Editing a nanobody against a DUF6922 protein

The target is a DUF6922 domain-containing protein from a Deltaproteobacteria bacterium.

Target sequence: MIKPETIPDHILRCFWSYDLTKLDLDRHKNFIITQVLNYGDWQGVKWLYENYSEDDLKQVIKEPRRGLWFKRALNFWLTVLEIDLPPKEFDRATFR

Starting nanobody, numbered sequentially along the chain: DVQLVESGGGLVQPGGSLRLSCAYSGSISRHAIIDWYRQAPGKERELVAGILSGARAGADSTNYADSVKGRFTISRDSAKNTVYLQMNSLKPEDTAVYYCNATRWKTDSKRKYWGQGTQVTVSS

In silico complex, binder last:
Amino acid sequence: MIKPETIPDHILRCFWSYDLTKLDLDRHKNFIITQVLNYGDWQGVKWLYENYSEDDLKQVIKEPRRGLWFKRALNFWLTVLEIDLPPKEFDRATFR
Amino acid sequence: DVQLVESGGGLVQPGGSLRLSCAYSGSISRHAIIDWYRQAPGKERELVAGILSGARAGADSTNYADSVKGRFTISRDSAKNTVYLQMNSLKPEDTAVYYCNATRWKTDSKRKYWGQGTQVTVSS
């Protein structure tokens, strides 16, 4: 299990306002994946690959949380992961 | 098993061009992130460029170090299981051993995969 103290700085920036001492890589999986796929840089995405499985990401992307996604980010990751999302669910999940 | 083989290095004059190839095993196809790194003598290995392939043509995402942006272009030929690094306007500072590396989704195998490297020398 990866402990919070091993999270790289470039990942920590995706969670600026969150109390990072309470972040658990397993328990907060959905939140961590969502934030990194939306706000992370190249190194952040690589970290995500090294810490989560493709199925983990697919589970998050198949039921994206309402209002948390940039349209470009969600569209890109749906394409990469080969997931079809109904237009209504896409619109519901995105802001801007 | 994952294998990566770099090729295309050589000696070139400043301002010249080279095209590096990274041939990889099919088991790390479109799901992996393929990066080029370089290491000059006495320096740490640094990221040069990377590509994350989408399922469809034109869906690739790329990344470049600031020092090579505008001069280097990374591309992929999925049919040949090969990633290319086109290096233009080469400078002496680009002299290094160039490595390709694959990062794939977490599995029981936790290792990143590295090639053996190809030497690029930019010198008058």

All structures and binding changes here are computed predictions, not laboratory measurements.

Is W105Y/K106L, in the binder's CDR3, a gain or a loss for binding? Seemingly neither; the prediction is a wash. Y105 lies against target Y49, S53, E54 and L57 as tryptophan does, and adds a hydrogen bond to Y49. L106 keeps the backbone hydrogen bonds to target Y49 and Y52, which need no lysine side chain. The starting sequence remains the working design.

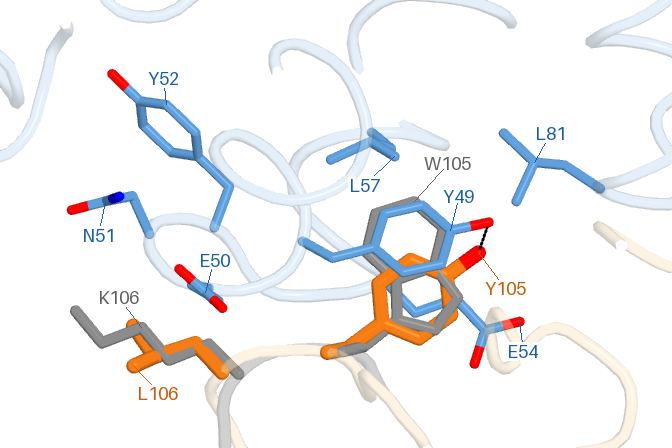
W105Y/K106L, with old side chains gray, new ones orange and target residues, including Y49, Y52 and L57, blue. Each close-up shows one of several predicted models, with close polar atoms joined by dashes; the discussion ignores those that don't recur across predictions.

Would K106R alone leave the nanobody binding any differently? No, predicted binding is essentially the same. Like lysine, arginine rests on target E50, N51 and Y52. It gives up the backbone bond to Y52 but hydrogen bonds to the backbone of N51, perhaps an even trade.

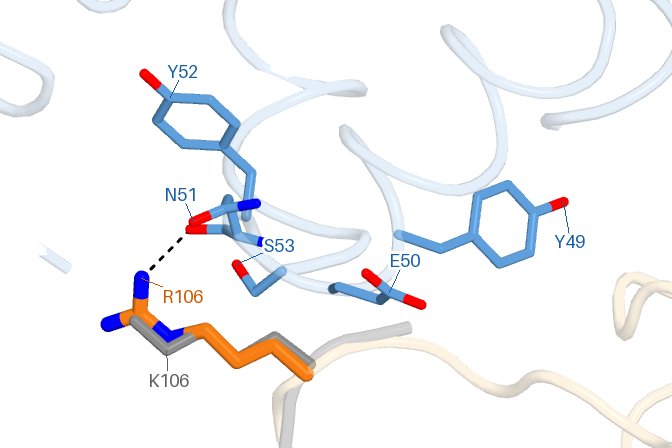
K106R beside target residues Y49 through S53.

Does W105F sacrifice binding strength? No, predicted strength improves. Phenylalanine keeps tryptophan's contacts with target Y49, S53, E54 and L57 and also reaches L81. A compact ring with no polar group probably suits this leucine-lined patch better. This candidate becomes the working design.

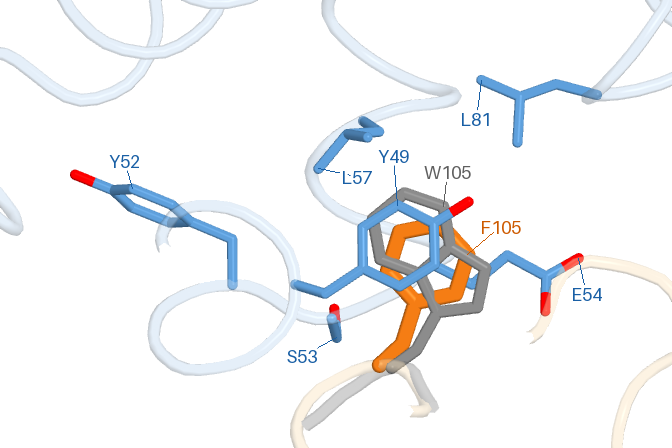
W105F among target Y49, E54, L57 and L81.

After G50T, in CDR2, does the nanobody bind more or less avidly? Less avidly, the prediction says. Glycine only grazes target W42, whereas threonine presses against it. Meanwhile binder D35 loses its hydrogen bond to W42, and binder framework residue Y37 loses its bond to target K46. The added bulk seems to disturb these polar contacts.

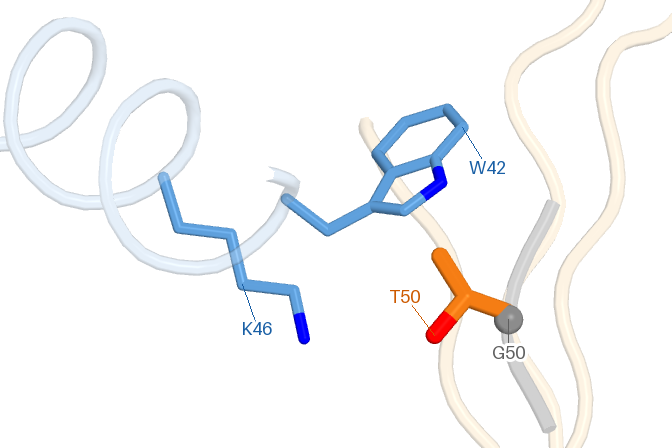
G50T with target W42 and K46.

Would you call I33V, in CDR1, a gain or a loss? It is a predicted loss. Isoleucine touches target W42, V45, K46 and Y49 along a helix, and valine, one carbon shorter, no longer reaches V45. Filling this hydrophobic space completely appears to matter.

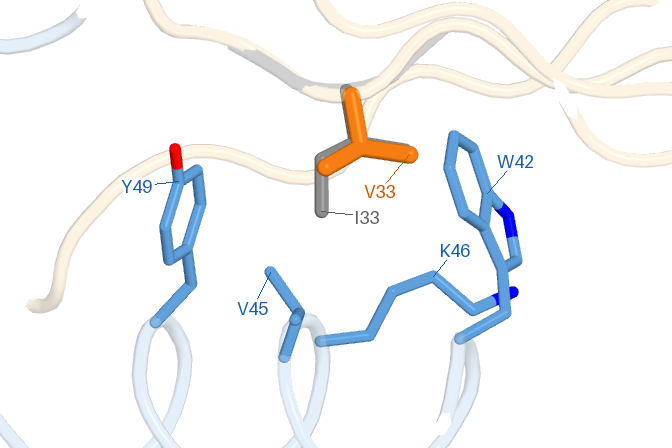
I33V against target W42, V45, K46 and Y49.

Would G50E bind any differently from the working design? Yes, it is predicted to bind far more weakly. The complex cannot be modelled reliably, so the new contacts are unknown. Plausibly, a long, charged side chain cannot fit where glycine sits beside target W42.

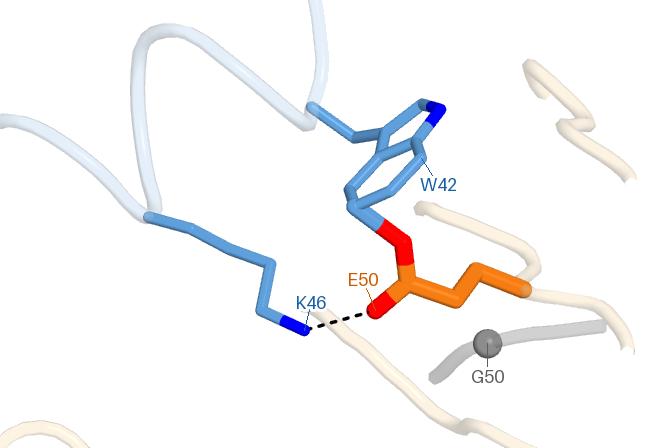
G50E with target W42 and K46.

Does L52N/F105L cost binding strength? Yes, predicted strength falls sharply, and no dependable binding arrangement emerges. In the working design, CDR2 residue L52 lies on target F76 and W77, while F105 fills the patch between target Y49 and L81. Making the first polar or removing the ring from the second could each do harm, and this candidate cannot separate them.

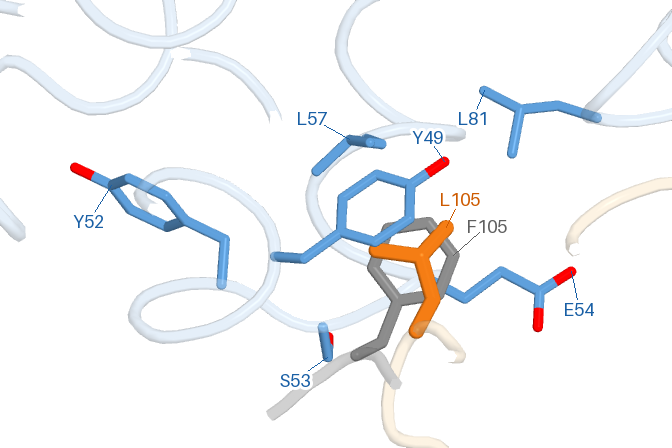
F105L with target Y49, L57 and L81.

With R30G/K106P, is binding more or less avid? Less avid, as modelled. R30, in CDR1, only brushes target E82, and glycine makes no lasting contact. Proline at 106 loses the backbone bonds to target Y49 and Y52 and merely skims that stretch. Since proline has no amide hydrogen to donate, it is the likelier cause, though the edits are not tested apart.

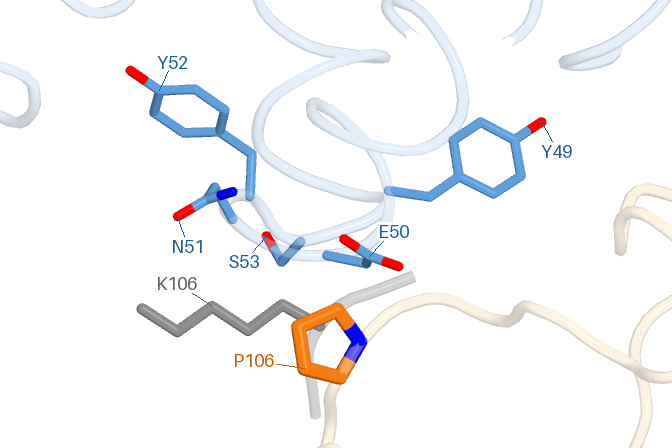
K106P beside target residues Y49 through S53.

In your view, is T103Q, in CDR3, a gain or a loss? Neither, by the prediction. Threonine lightly touches target K46, Y49 and E50, while the longer glutamine hydrogen bonds to K46 and leans on Y49. Binder Y37 loses its own bond to K46, so one partner may simply replace another.

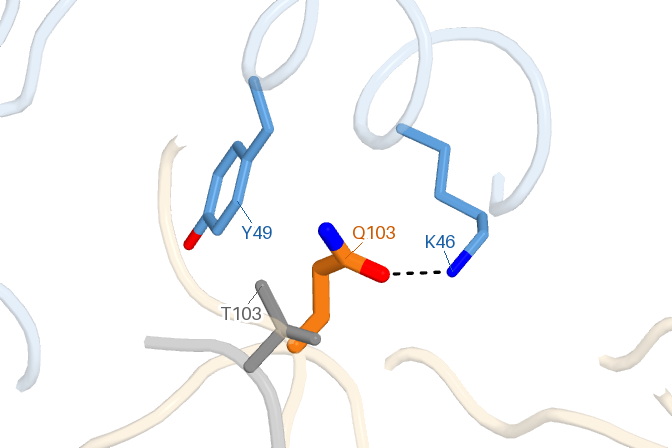
T103Q near target K46 and Y49, with the old binder laid onto the new pose.

Would D35S/K106S change how the nanobody binds? Yes, binding is expected to be much weaker, and the binder cannot be placed with confidence. In the working design, D35 in CDR1 hydrogen bonds to target W42 and forms a salt bridge with K46. Serine is shorter and uncharged. Because position 106 tolerates leucine and arginine, suspicion falls mainly on D35S.

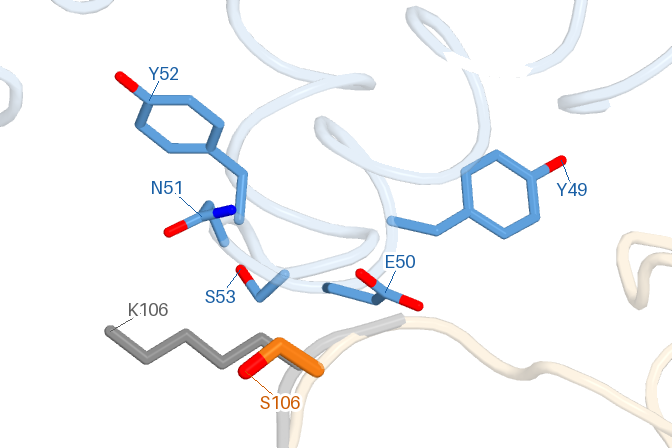
K106S with target residues Y49 through S53.

Does D35W/T103V give up binding strength? Yes, a great deal in the prediction, again without a trustworthy structure. Valine is about the size of the threonine it replaces, but tryptophan puts a large neutral ring where aspartate pairs with target W42 and K46. Lost charge and crowding at 35 are the likely explanation.

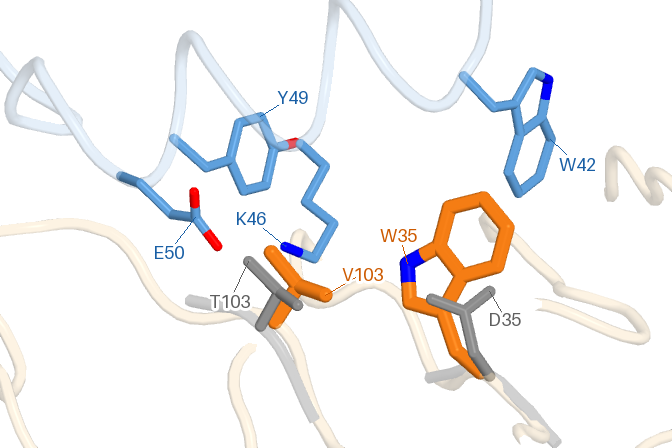
D35W/T103V with target W42, K46, Y49 and E50.

After G50D/N101L, does the nanobody hold its target more or less avidly? Far less avidly, by computation. D50 gains a salt bridge to target K46, while position 101 in CDR3 loses its faint contact with that lysine. As with G50T, the hydrogen bonds from binder D35 to target W42 and binder Y37 to target K46 disappear. A new salt bridge apparently need not repay the disruption around it.

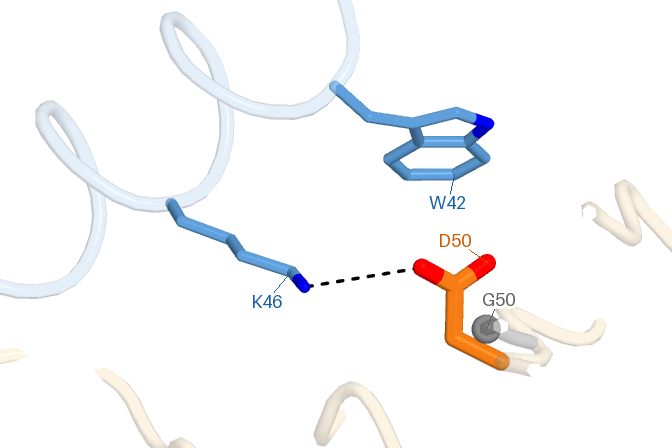
G50D with target W42 and K46.

Is K106M a gain or a loss for binding? The prediction shows neither. Methionine preserves the backbone bonds to target Y49 and Y52 and the packing against N51 and Y52. This suggests that the main chain matters more here than the positive charge.

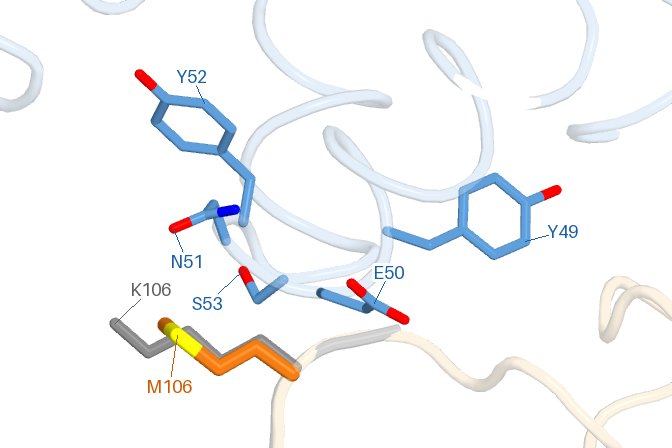
K106M beside target residues Y49 through S53.

Would R30K/S53F leave binding any different? Yes, it is predicted to be stronger. K30 forms a salt bridge with target E82, which arginine scarcely reaches. Binder position 53, in CDR2, only grazes target V80 before and after. Elsewhere, binder D35 and T103 settle against target K46 and E50, respectively. The salt bridge may help, but neither edit can take sole credit. Both enter the working design.

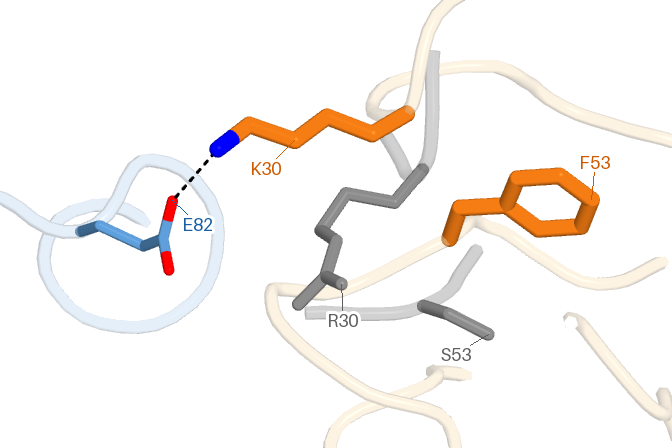
R30K/S53F with target E82.

Does G54A/K112N sacrifice binding strength? No, modelled strength rises. Neither old residue has a steady hold on the target in the working design. In CDR2, alanine's methyl group now meets target V80, and neighbouring binder A55 forms a backbone hydrogen bond with that valine. In CDR3, N112 hydrogen bonds to target E50. Either site could supply the gain, and both edits are carried forward.

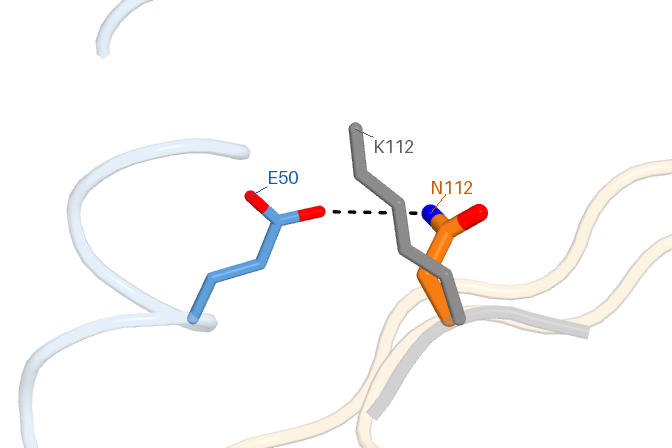
K112N with target E50.

After T103V/D108S, both in CDR3, is binding more or less avid? Apparently neither; predicted binding is unchanged. Valine sits against target K46 and E50 just as the similarly shaped threonine does, so the hydroxyl looks dispensable. Position 108 has no stable target contact with either side chain. This tolerance also points toward D35W as the trouble in D35W/T103V.

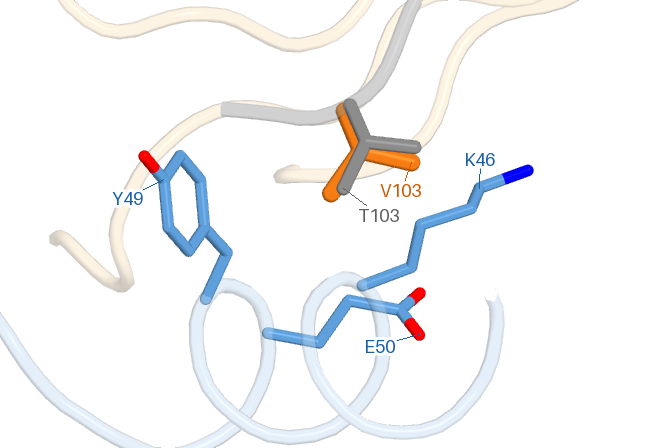
T103V with target K46, Y49 and E50.

Would you judge H31P/I51K a gain or a loss? It is a predicted wash. Proline in CDR1 gives up histidine's hydrogen bonds to target E54 and the V80 backbone, while position 51 in CDR2 stays at the fringe of target W42. New contacts, including binder A32 against target Y49 and a salt bridge from binder R56 to target E82, may compensate. The working design stays as it is.

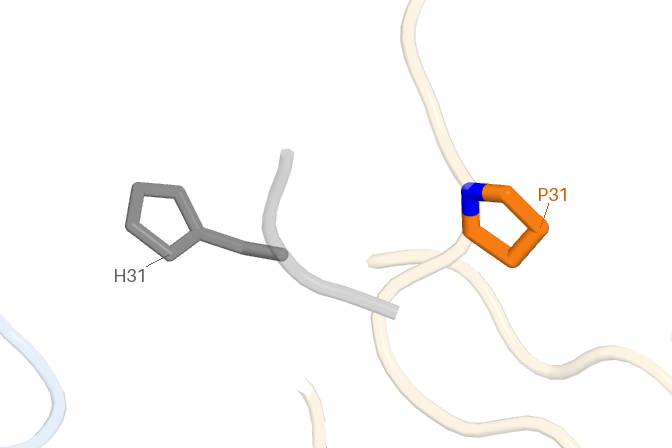
H31P, with the old binder laid onto the new pose and no target residue near enough to draw.

Would A54G/K106P bind any differently from the working design? Yes, far more weakly in the prediction. Returning to glycine removes the contact with target V80. Proline still touches target Y52 but again loses the backbone bonds to Y49 and Y52, and binder F105 slips off target L81. Losses in both CDR2 and CDR3 probably contribute.

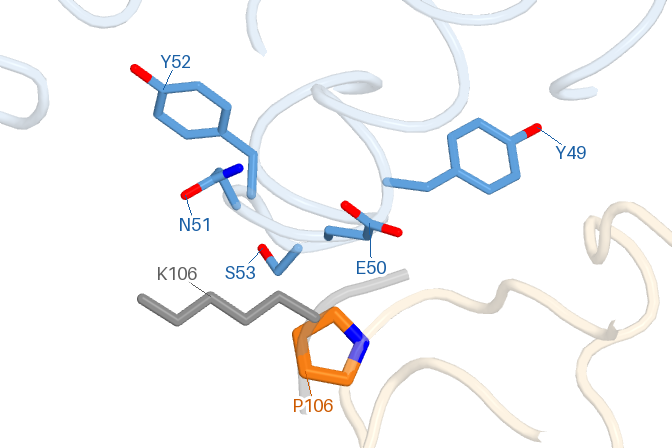
K106P beside target residues Y49 through S53.

Does F53Y/R111K cost binding strength? Yes, predicted strength drops. Tyrosine, like phenylalanine, hardly meets target V80. In CDR3, lysine still lies against target E50 but lacks arginine's hydrogen bond to its backbone. Arginine's longer reach may therefore matter, although an effect of the added hydroxyl at 53 cannot be excluded.

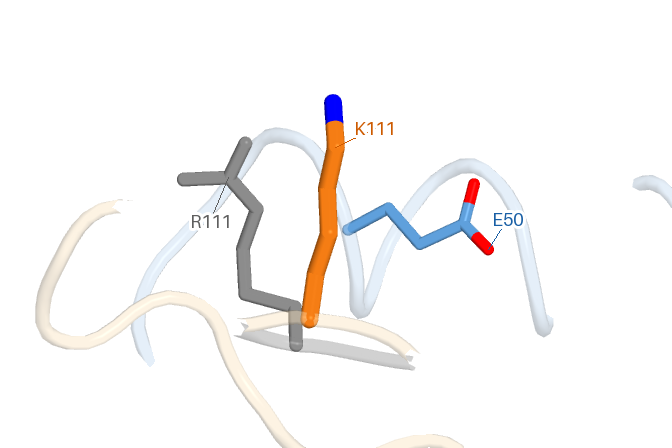
R111K with target E50.

The best design carries R30K/S53F/G54A/W105F/K112N. It is predicted to bind far better than the starting nanobody, and its interface is modelled with confidence.

Final sequence: DVQLVESGGGLVQPGGSLRLSCAYSGSISKHAIIDWYRQAPGKERELVAGILFAARAGADSTNYADSVKGRFTISRDSAKNTVYLQMNSLKPEDTAVYYCNATRFKTDSKRNYWGQGTQVTVSS

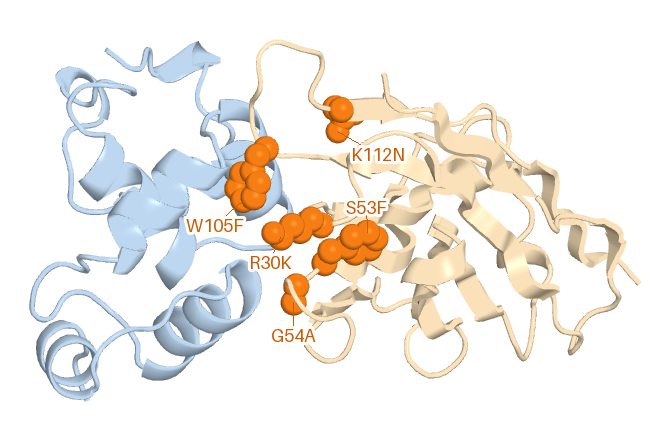
The whole final complex, with the target pale blue, the binder pale orange and side chains that differ from the start as orange spheres.

The predictions favor a binder that meets target W42 and K46 with aspartate at 35, supported by Y37 and N101, and leaves room beside them with glycine at 50. Around this polar centre they favor well-fitted hydrophobic groups: isoleucine at 33 to reach target V45, leucine at 52 against target W42, W77 and V80, and phenylalanine at 105 between target Y49, L57 and L81.

On the evidence of paired edits, they also favor alanine at 54 against target V80, arginine at 111 and asparagine at 112 to hydrogen bond with target E50, and lysine at 30 together with phenylalanine at 53. Positions 103 and 106 accept several side chains, with 106 apparently needing a backbone that can pair with the target. The changes to avoid, by these predictions, are adding a side chain at 50, shortening I33 and, less cleanly isolated, replacing D35, placing proline at 106, or making 52 polar while removing the ring at 105.